# Fitting a helical minibinder to an oyster PDZ domain

A surface that mixes charged and nonpolar groups asks two things of a binder. Its charges need partners that can compete with water, and its nonpolar patches need covering without crowding. The site here, on a PDZ domain-containing protein from the oyster family Ostreidae, posed both problems: arginines and lysines lay alongside glutamines, a histidine and a phenylalanine.

Target sequence: MATMNIQLNKQNVGEPWGFRLQGGQDFRQQLMIKKVQANSPCAGRLSPGDAVVGINNYNARELTHAQAQNLIRQSGNNLQLTVLRETI

The starting binder, with 77 residues and three helices: SEEEREIDRLIREVLEVIDEIDEHDNEEADEEIERLYEEFGRSVERLGKRGLIRALRRGLRQLRRMLRELRREARRQ

Structure prediction before any mutation:
């Protein structure tokens, strides 16, 4: 597992980032990236299975699913995610 | 407790069905799954264990219906 800071940028606030989260504290499951849409702002930068442990310098380990989504929505057009990614 | 064990079991089932739905890579289903997550987040904050169990069972029925529709559509292709 490697910790990575992933910087994402998009042009418009209404444009989707292109990933779907799974899990959260309320589901008793590690918050993680479940899907990544092709041709999206996050394509090529996030991978399915990435564990989300940080959102814009906030610790994400104890967030509910909805809390994590709210932080992402508040980020506007620039979002930093800290992820744990499996190596090899 | 018996209620806590049922909640754990239902969460596991919900996540398993979501995994199966995700294999179909369907955007409408993704939107429904996100609505379900938001609904469950509100349920955890407002409801007791019995109410949460009912919400999870309702969500699971919805997810299973979605999966059946996706499987039916896949057979036509």
């Amino acid at each position: 597992m490697a910790t990575m800071n992933i910087q994402l940028n998009k042009q418009n606030v209404g444009e989707p980032w292109g990933f779907r989260l799974q899990g959260g504290q309320d589901f008793r499951q590690q918050l993680m990236i479940k899907k990544v849409q092709a041709n999206s702002p996050c394509a090529g930068r996030l991978s399915p299975g990435d564990a989300v442990v940080g959102i814009n310098n906030y610790n994400a380990r104890e967030l509910t699913h909805a809390q994590a989504q709210n932080l992402i929505r508040q980020s506007g057009n620039n979002l930093q995610l800290t992820v744990l990614r499996e190596t090899i | 407790s018996e209620e806590e064990r049922e909640i754990d079991r239902l969460i596991r089932e919900v996540l398993e069905v979501i995994d199966e739905i995700d294999e179909h890579d369907n955007e409408e289903a993704d939107e429904e799954i996100e609505r379900l997550y938001e609904e469950f987040g509100r349920s955890v904050e407002r409801l007791g264990k019995r109410g949460l169990i009912r919400a999870l069972r309702r969500g699971l029925r919805q997810l299973r219906r979605m999966l059946r529709e996706l499987r039916r559509e896949a057979r036509r292709q």

All structures and outcomes below came from computational prediction and assessment of the interface, not from measurement.

At the start, binder helices 1 and 2 faced the target. Acidic side chains paired with target R20, K34 and K35 on the strands and R28 in a loop, while binder I11, L15, Y37 and F40 gathered around target F27. In each round a script mutated the best design so far, called the reference. Mutations always refer to the binder.

## Round 1: D19S

Binder D19, on helix 1, formed a salt bridge with target K34. The predicted interface with D19S was about as good as the reference's. Serine hydrogen-bonded to the same lysine, apparently an adequate substitute, although binder D22 also lost its bridge to that residue. The mutation was not kept.

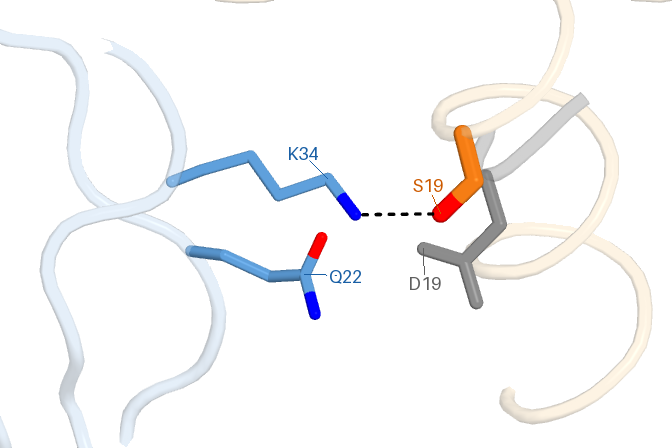
D19S near target Q22 and K34, with the old side chain gray, the new one orange and target residues blue. The close-ups each come from a single predicted structure, whose polar contacts are dashed; the text counts only contacts that most of the models share.

## Round 2: Y37M/V44T

On helix 2, binder Y37 packed against target Q22, F27 and H65, while V44 only grazed target D26. Grafting Y37M/V44T onto the reference left its predicted grip essentially unchanged, and the pair was dropped. Methionine reached the same partners, and threonine remained marginal. A long, flexible side chain could seemingly cover this patch about as well as tyrosine.

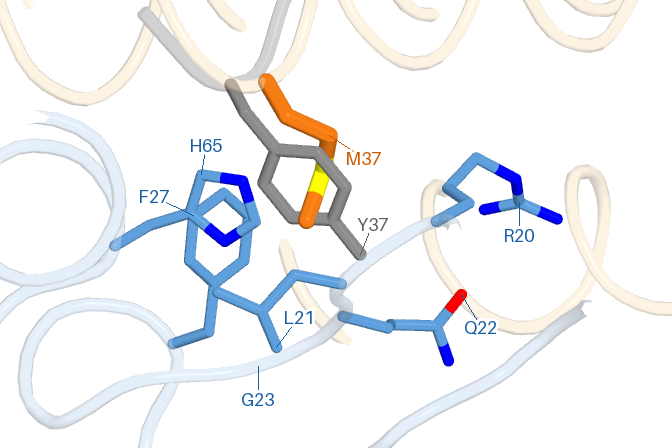
Y37M with target Q22, F27, H65 and their neighbors.

## Round 3: E27A/E34R

Binder E27, on helix 2, brushed target Q37. Farther along, binder E34 lay against target R20 and hydrogen-bonded to target H65 and Q69. The modeled complex suggested that E27A/E34R made little difference to binding. Alanine had no lasting contact, while arginine still packed on target R20 and bonded to the backbone of target F19. That new bond may have offset those lost. Neither mutation was retained.

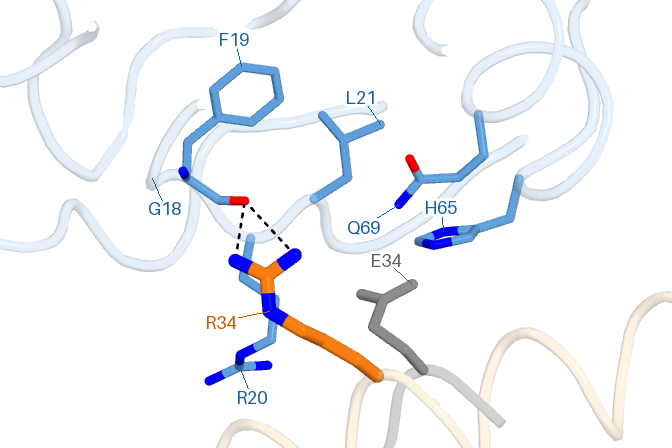
E34R with target F19, R20, H65 and Q69.

## Round 4: E4N

Binder E4, near the start of helix 1, made glancing contact with target R28. The E4N variant was expected to bind about as tightly as the reference, which stayed in place. Asparagine packed against the arginine, and binder D22 lost its contacts with target K34. A negative charge at position 4 appeared dispensable.

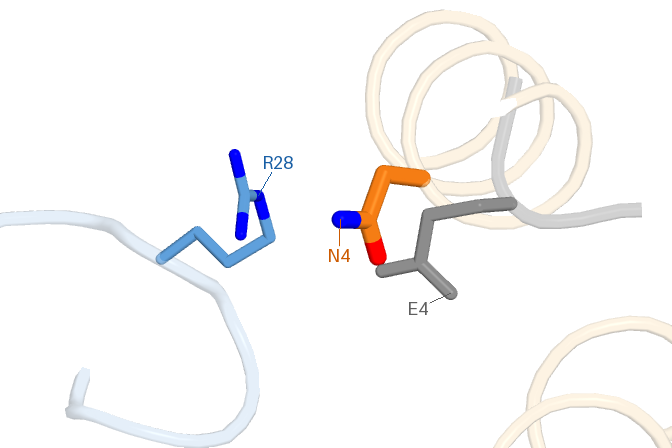
E4N beside target R28.

## Round 5: R76Q

Binder R76, at the end of helix 3, had no steady contact with the target. With R76Q, the computed interface was likely equal to the reference's, and the mutation was set aside. Glutamine found no partner either. Binder F40 gained contact with target D26 and binder E34 lost a bond to target H65, a reminder that modeled contacts can shift far from a mutation with little consequence.

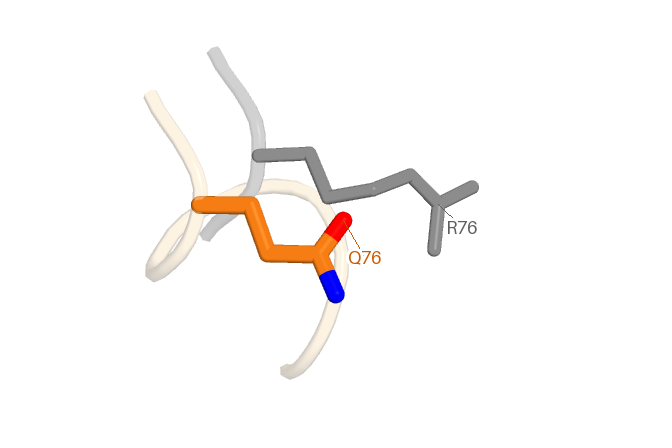
R76Q, with no target residue close enough to draw.

## Round 6: I18W

Binder I18, on helix 1, lightly touched target R20 and Q22. Introducing I18W loosened the predicted grip, so it was rejected. Tryptophan packed on target Q22, and some contacts formed elsewhere. However, binder D22 lost its bridge to target K34, binder D30 its packing on target K35, and binder I33 its packing on target R20. The large ring may have disturbed the fit along the strands.

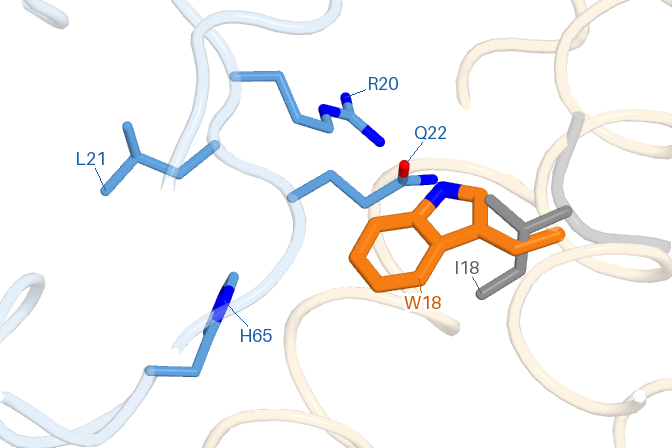
I18W with target R20, L21, Q22 and H65.

## Round 7: I11V

Binder I11, on helix 1, packed against target F27 and R28. The model suggested that I11V tightened binding, and this variant became the reference. Valine contacted target F27 and Q29, while binder D8 added packing to its salt bridge with target R28. Removing one carbon may have let the helix settle better against this loop, outweighing the loss of binder D22's contacts with target K34 and binder E34's bond to target H65.

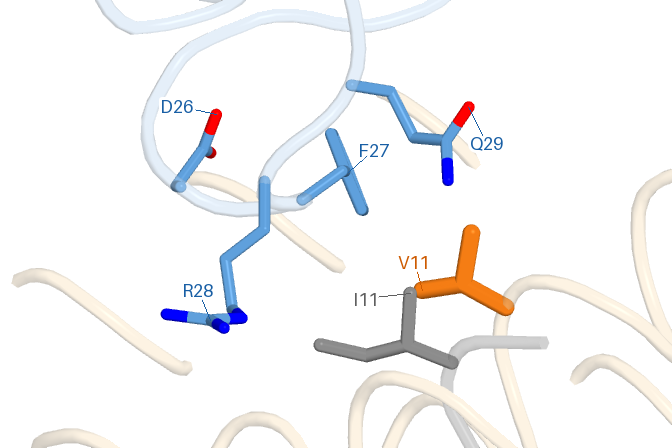
I11V with target D26, F27, R28 and Q29.

## Round 8: L15I/F40W

Binder L15, on helix 1, now rested on target Q22 and Q29, and F40, on helix 2, rested on target F27. The L15I/F40W variant was expected to bind more tightly than the reference, and both mutations were carried forward. Each new residue kept its predecessor's partners, so the contacts did not explain the gain. Isoleucine's branching or tryptophan's broader ring might have fitted better, but neither was tested alone.

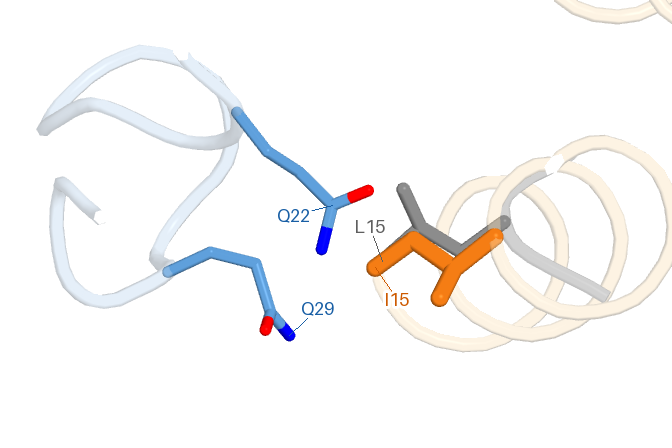
L15I against target Q22 and Q29.

## Round 9: E4L/L52Y

In this reference, binder E4 packed on target R28 and formed a salt bridge with it, while L52, on helix 3, skimmed target D26 and F27. The predicted interface with E4L/L52Y was likely worse, and the pair was discarded. Leucine scarcely reached the arginine, and tyrosine hydrogen-bonded to the backbone of target D26. Binder V11 lost packing on target Q29, and binder Y37 on target Q22. Since E4N had been tolerated, crowding by tyrosine was a plausible but unproven cause.

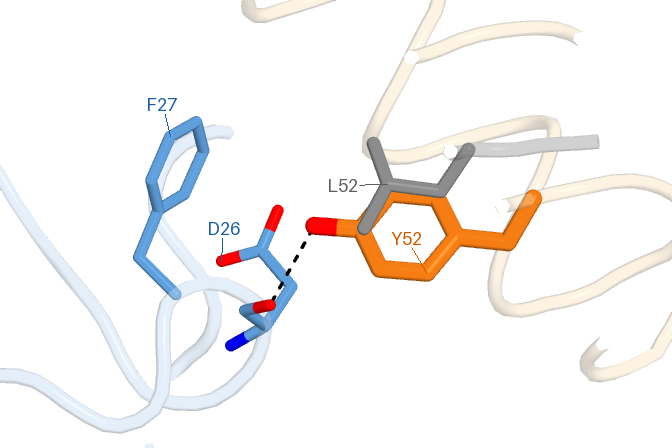
L52Y beside target D26 and F27.

## Round 10: Y37W/V44L

Binder Y37 still lay against target Q22, F27 and H65, with V44 at the fringe of target D26. Grafting on Y37W/V44L improved the predicted grip, giving a new reference. Tryptophan kept tyrosine's partners and also covered target G23, whose lack of a side chain can leave room for a flat ring. Leucine reached far enough to pack on target D26. Either or both could have helped, despite the loss of binder E4's bridge to target R28 and binder E34's packing on target R20.

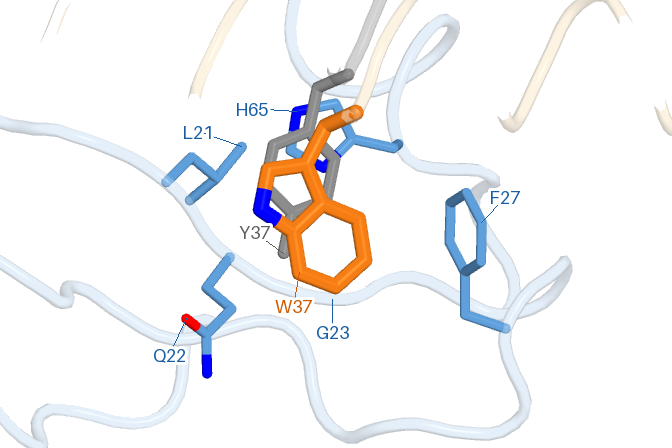
Y37W with target L21, Q22, G23, F27 and H65.

## Round 11: D19S

Binder D19 still formed its salt bridge with target K34. The modeled complex suggested that D19S tightened binding, and it was adopted. Serine again hydrogen-bonded to the lysine, with no changes elsewhere. It costs less to strip water from a hydroxyl than from a carboxylate, which may have helped, but the contacts did not explain the difference from round 1. A mutation's value evidently could depend on the design around it.

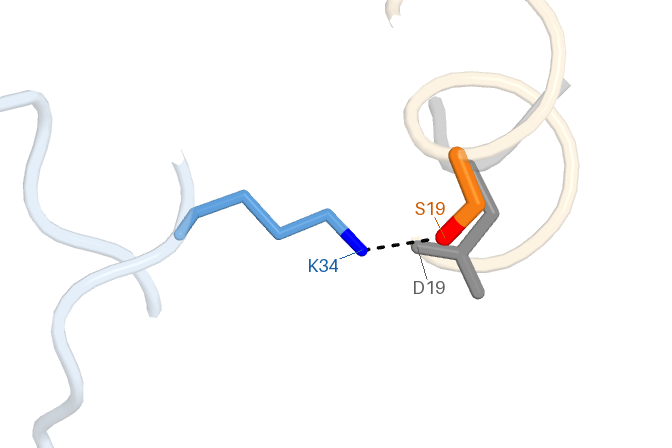
D19S beside target K34.

## Round 12: E4K

Binder E4 was once more only brushing target R28. The E4K variant was expected to bind just as tightly as the reference, and it was not kept. Lysine packed against the arginine, bringing like charges close. At this edge of the interface, water may have screened the repulsion.

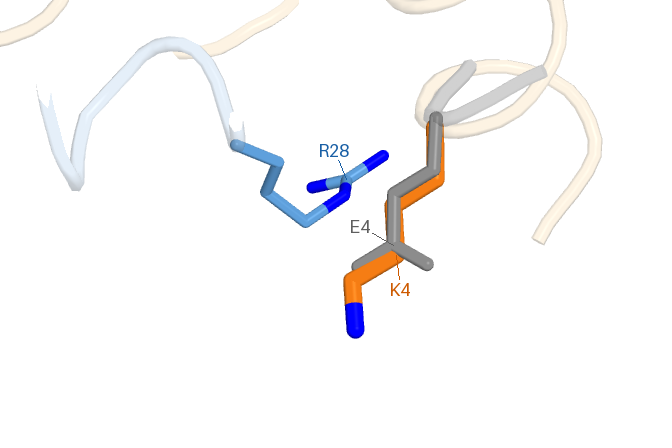
E4K beside target R28.

## Round 13: G41R/L52H

Binder G41, on helix 2, lay just within reach of target D26 and F27, and binder L52 grazed that same phenylalanine. The computed interface with G41R/L52H was far worse, and the pair was rejected. No reliable binding arrangement emerged, so new contacts could not be assigned. Arginine may not have fitted in glycine's space, or histidine may have upset nonpolar packing.

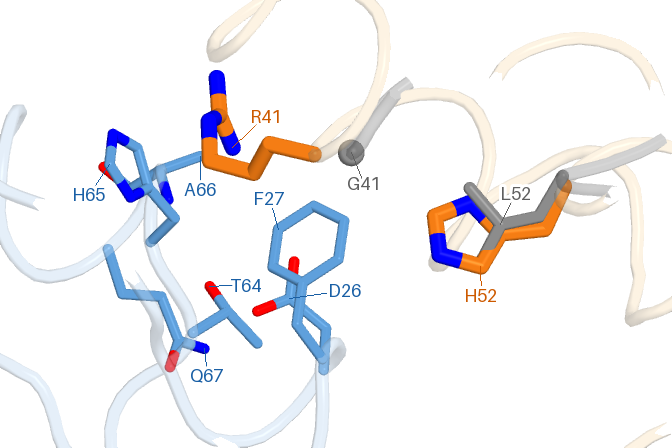
G41R/L52H laid onto the earlier design's pose, near target D26, F27 and T64 through Q67.

## Round 14: D22E

Binder D22, on helix 1, formed a salt bridge with target R20. Adding D22E to the reference weakened its predicted hold, so aspartate stayed. The longer glutamate bridged to target K34 instead and packed on target K34 and K35. Binder D30 lost its bond to target Q37, and binder I33 its packing on target R20. The charge was unchanged, but the extra methylene apparently placed it less favorably.

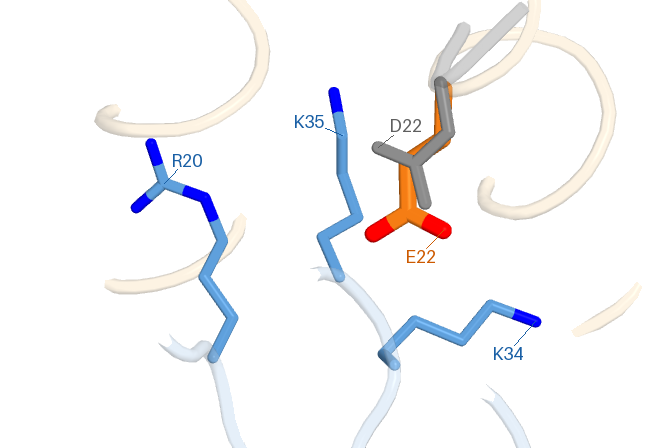
D22E among target R20, K34 and K35.

## Round 15: D30E

Binder D30, on helix 2, bridged target R20 and K35, packed on that lysine and hydrogen-bonded to target Q37. The model suggested that D30E did not appreciably change binding, and the reference stood. Glutamate preserved all these interactions, while binder D22 gained contacts with target K35. Extra length was probably tolerated here because the acid kept its partners.

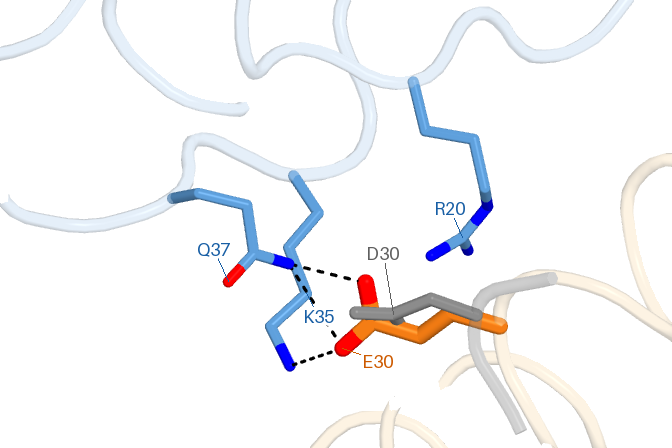
D30E among target R20, K35 and Q37.

## Round 16: S19Q/W37T

Binder S19 hydrogen-bonded to target K34, and binder W37 spread across target Q22, G23, F27 and H65. The S19Q/W37T variant was expected to bind far more weakly than the reference and was discarded. Glutamine kept the bond to the lysine, but threonine reached only target F27 and H65. Lost coverage at position 37 was the likelier cause, although the two mutations were not separated.

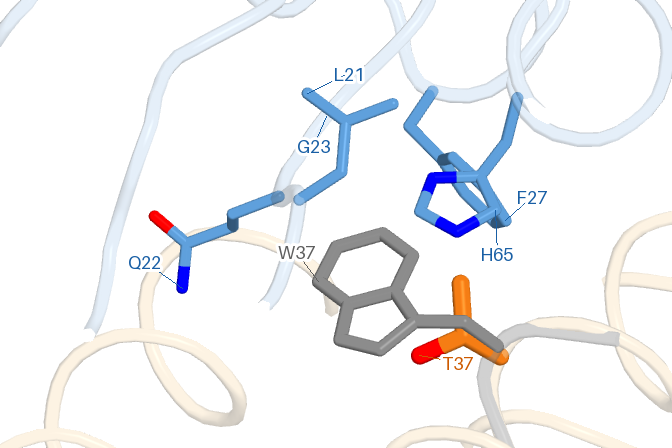
W37T with target L21, Q22, G23, F27 and H65.

## Round 17: I18Y/E34D

Binder I18 sat at the margin of target R20, Q22 and K34, while binder E34 hydrogen-bonded to target H65 and Q69. The predicted interface with I18Y/E34D was far worse, and neither was kept. Tyrosine packed on target K34, and aspartate traded glutamate's bonds for a bridge to target R20. Binder D22 switched from that arginine to the target lysines, binder D30 lost target Q37, and binder I33 lost target R20. The echo of I18W suggested trouble with a ring at position 18, though the shorter acid may have contributed.

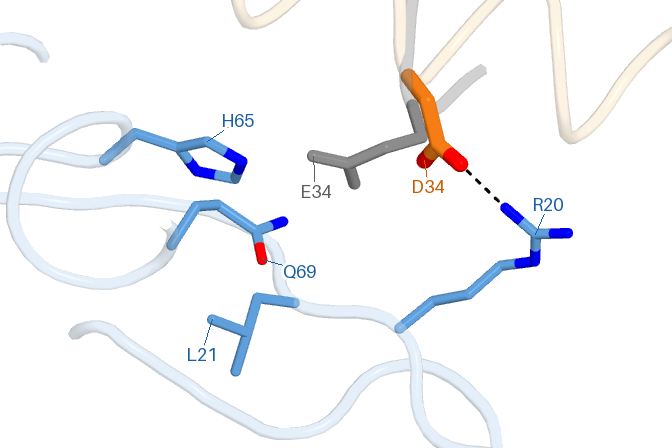
E34D with target R20, L21, H65 and Q69.

## Round 18: N26S

Binder N26, in the loop between helices 1 and 2, made only slight contact with target K35. Grafting on N26S left the predicted grip about the same, and it was not adopted. Serine was equally peripheral, which probably explained the tolerance. Binder E4 regained its bridge to target R28 without evident benefit.

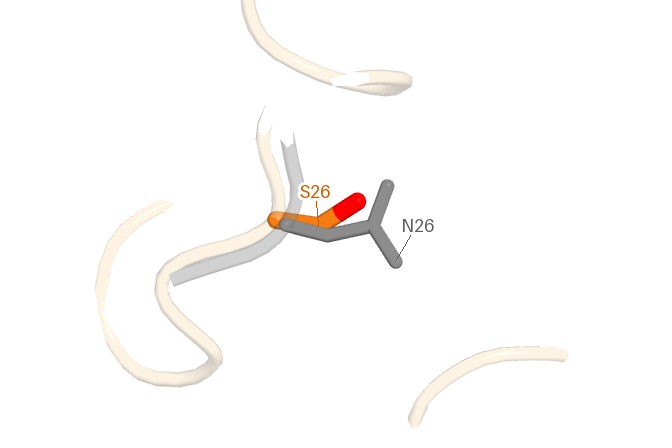
N26S, with no target residue close enough to draw.

## The final design

The best design was the reference set in round 11, carrying I11V/L15I/D19S/Y37W/F40W/V44L. Its interface was confidently predicted and was computed to be far better than the starting one.

Final sequence: SEEEREIDRLVREVIEVISEIDEHDNEEADEEIERLWEEWGRSLERLGKRGLIRALRRGLRQLRRMLRELRREARRQ

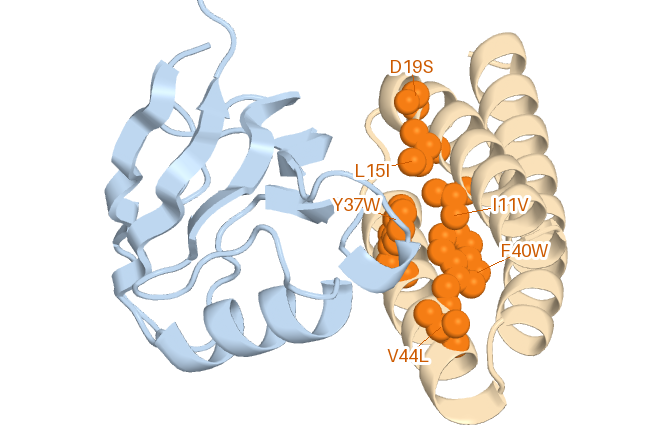
The final complex, with the target pale blue, the binder pale orange and side chains that differ from the start as orange spheres.

## What this target wants from a binder

The predictions favored close nonpolar packing around target Q22, F27 and Q29, with compact, branched binder V11 and I15 on helix 1 and broad W37 and W40 on helix 2. Binder L44 extended this surface to target D26. Of these, only valine's benefit was shown alone.

Around that center, they favored well-placed polar partners: binder D8 for target R28, D22 for target R20, D25 for target K35, and either aspartate or glutamate at 30 for target R20 and K35. In the improved design, serine at 19 suited target K34 better than aspartate. Binder E34 bonded to target H65 and Q69, though a variant with arginine there was tolerated. Binder I33 on target R20 looked worth preserving, since every modeled pose that lost this contact fared worse. Binder positions 26 and 76 were forgiving, as was position 4 for polar residues.

The predictions disfavored aromatic rings at binder position 18 and a longer acid at 22. With less certainty, because these came in pairs, they also argued against a small residue at 37, arginine at 41 and polar rings at 52.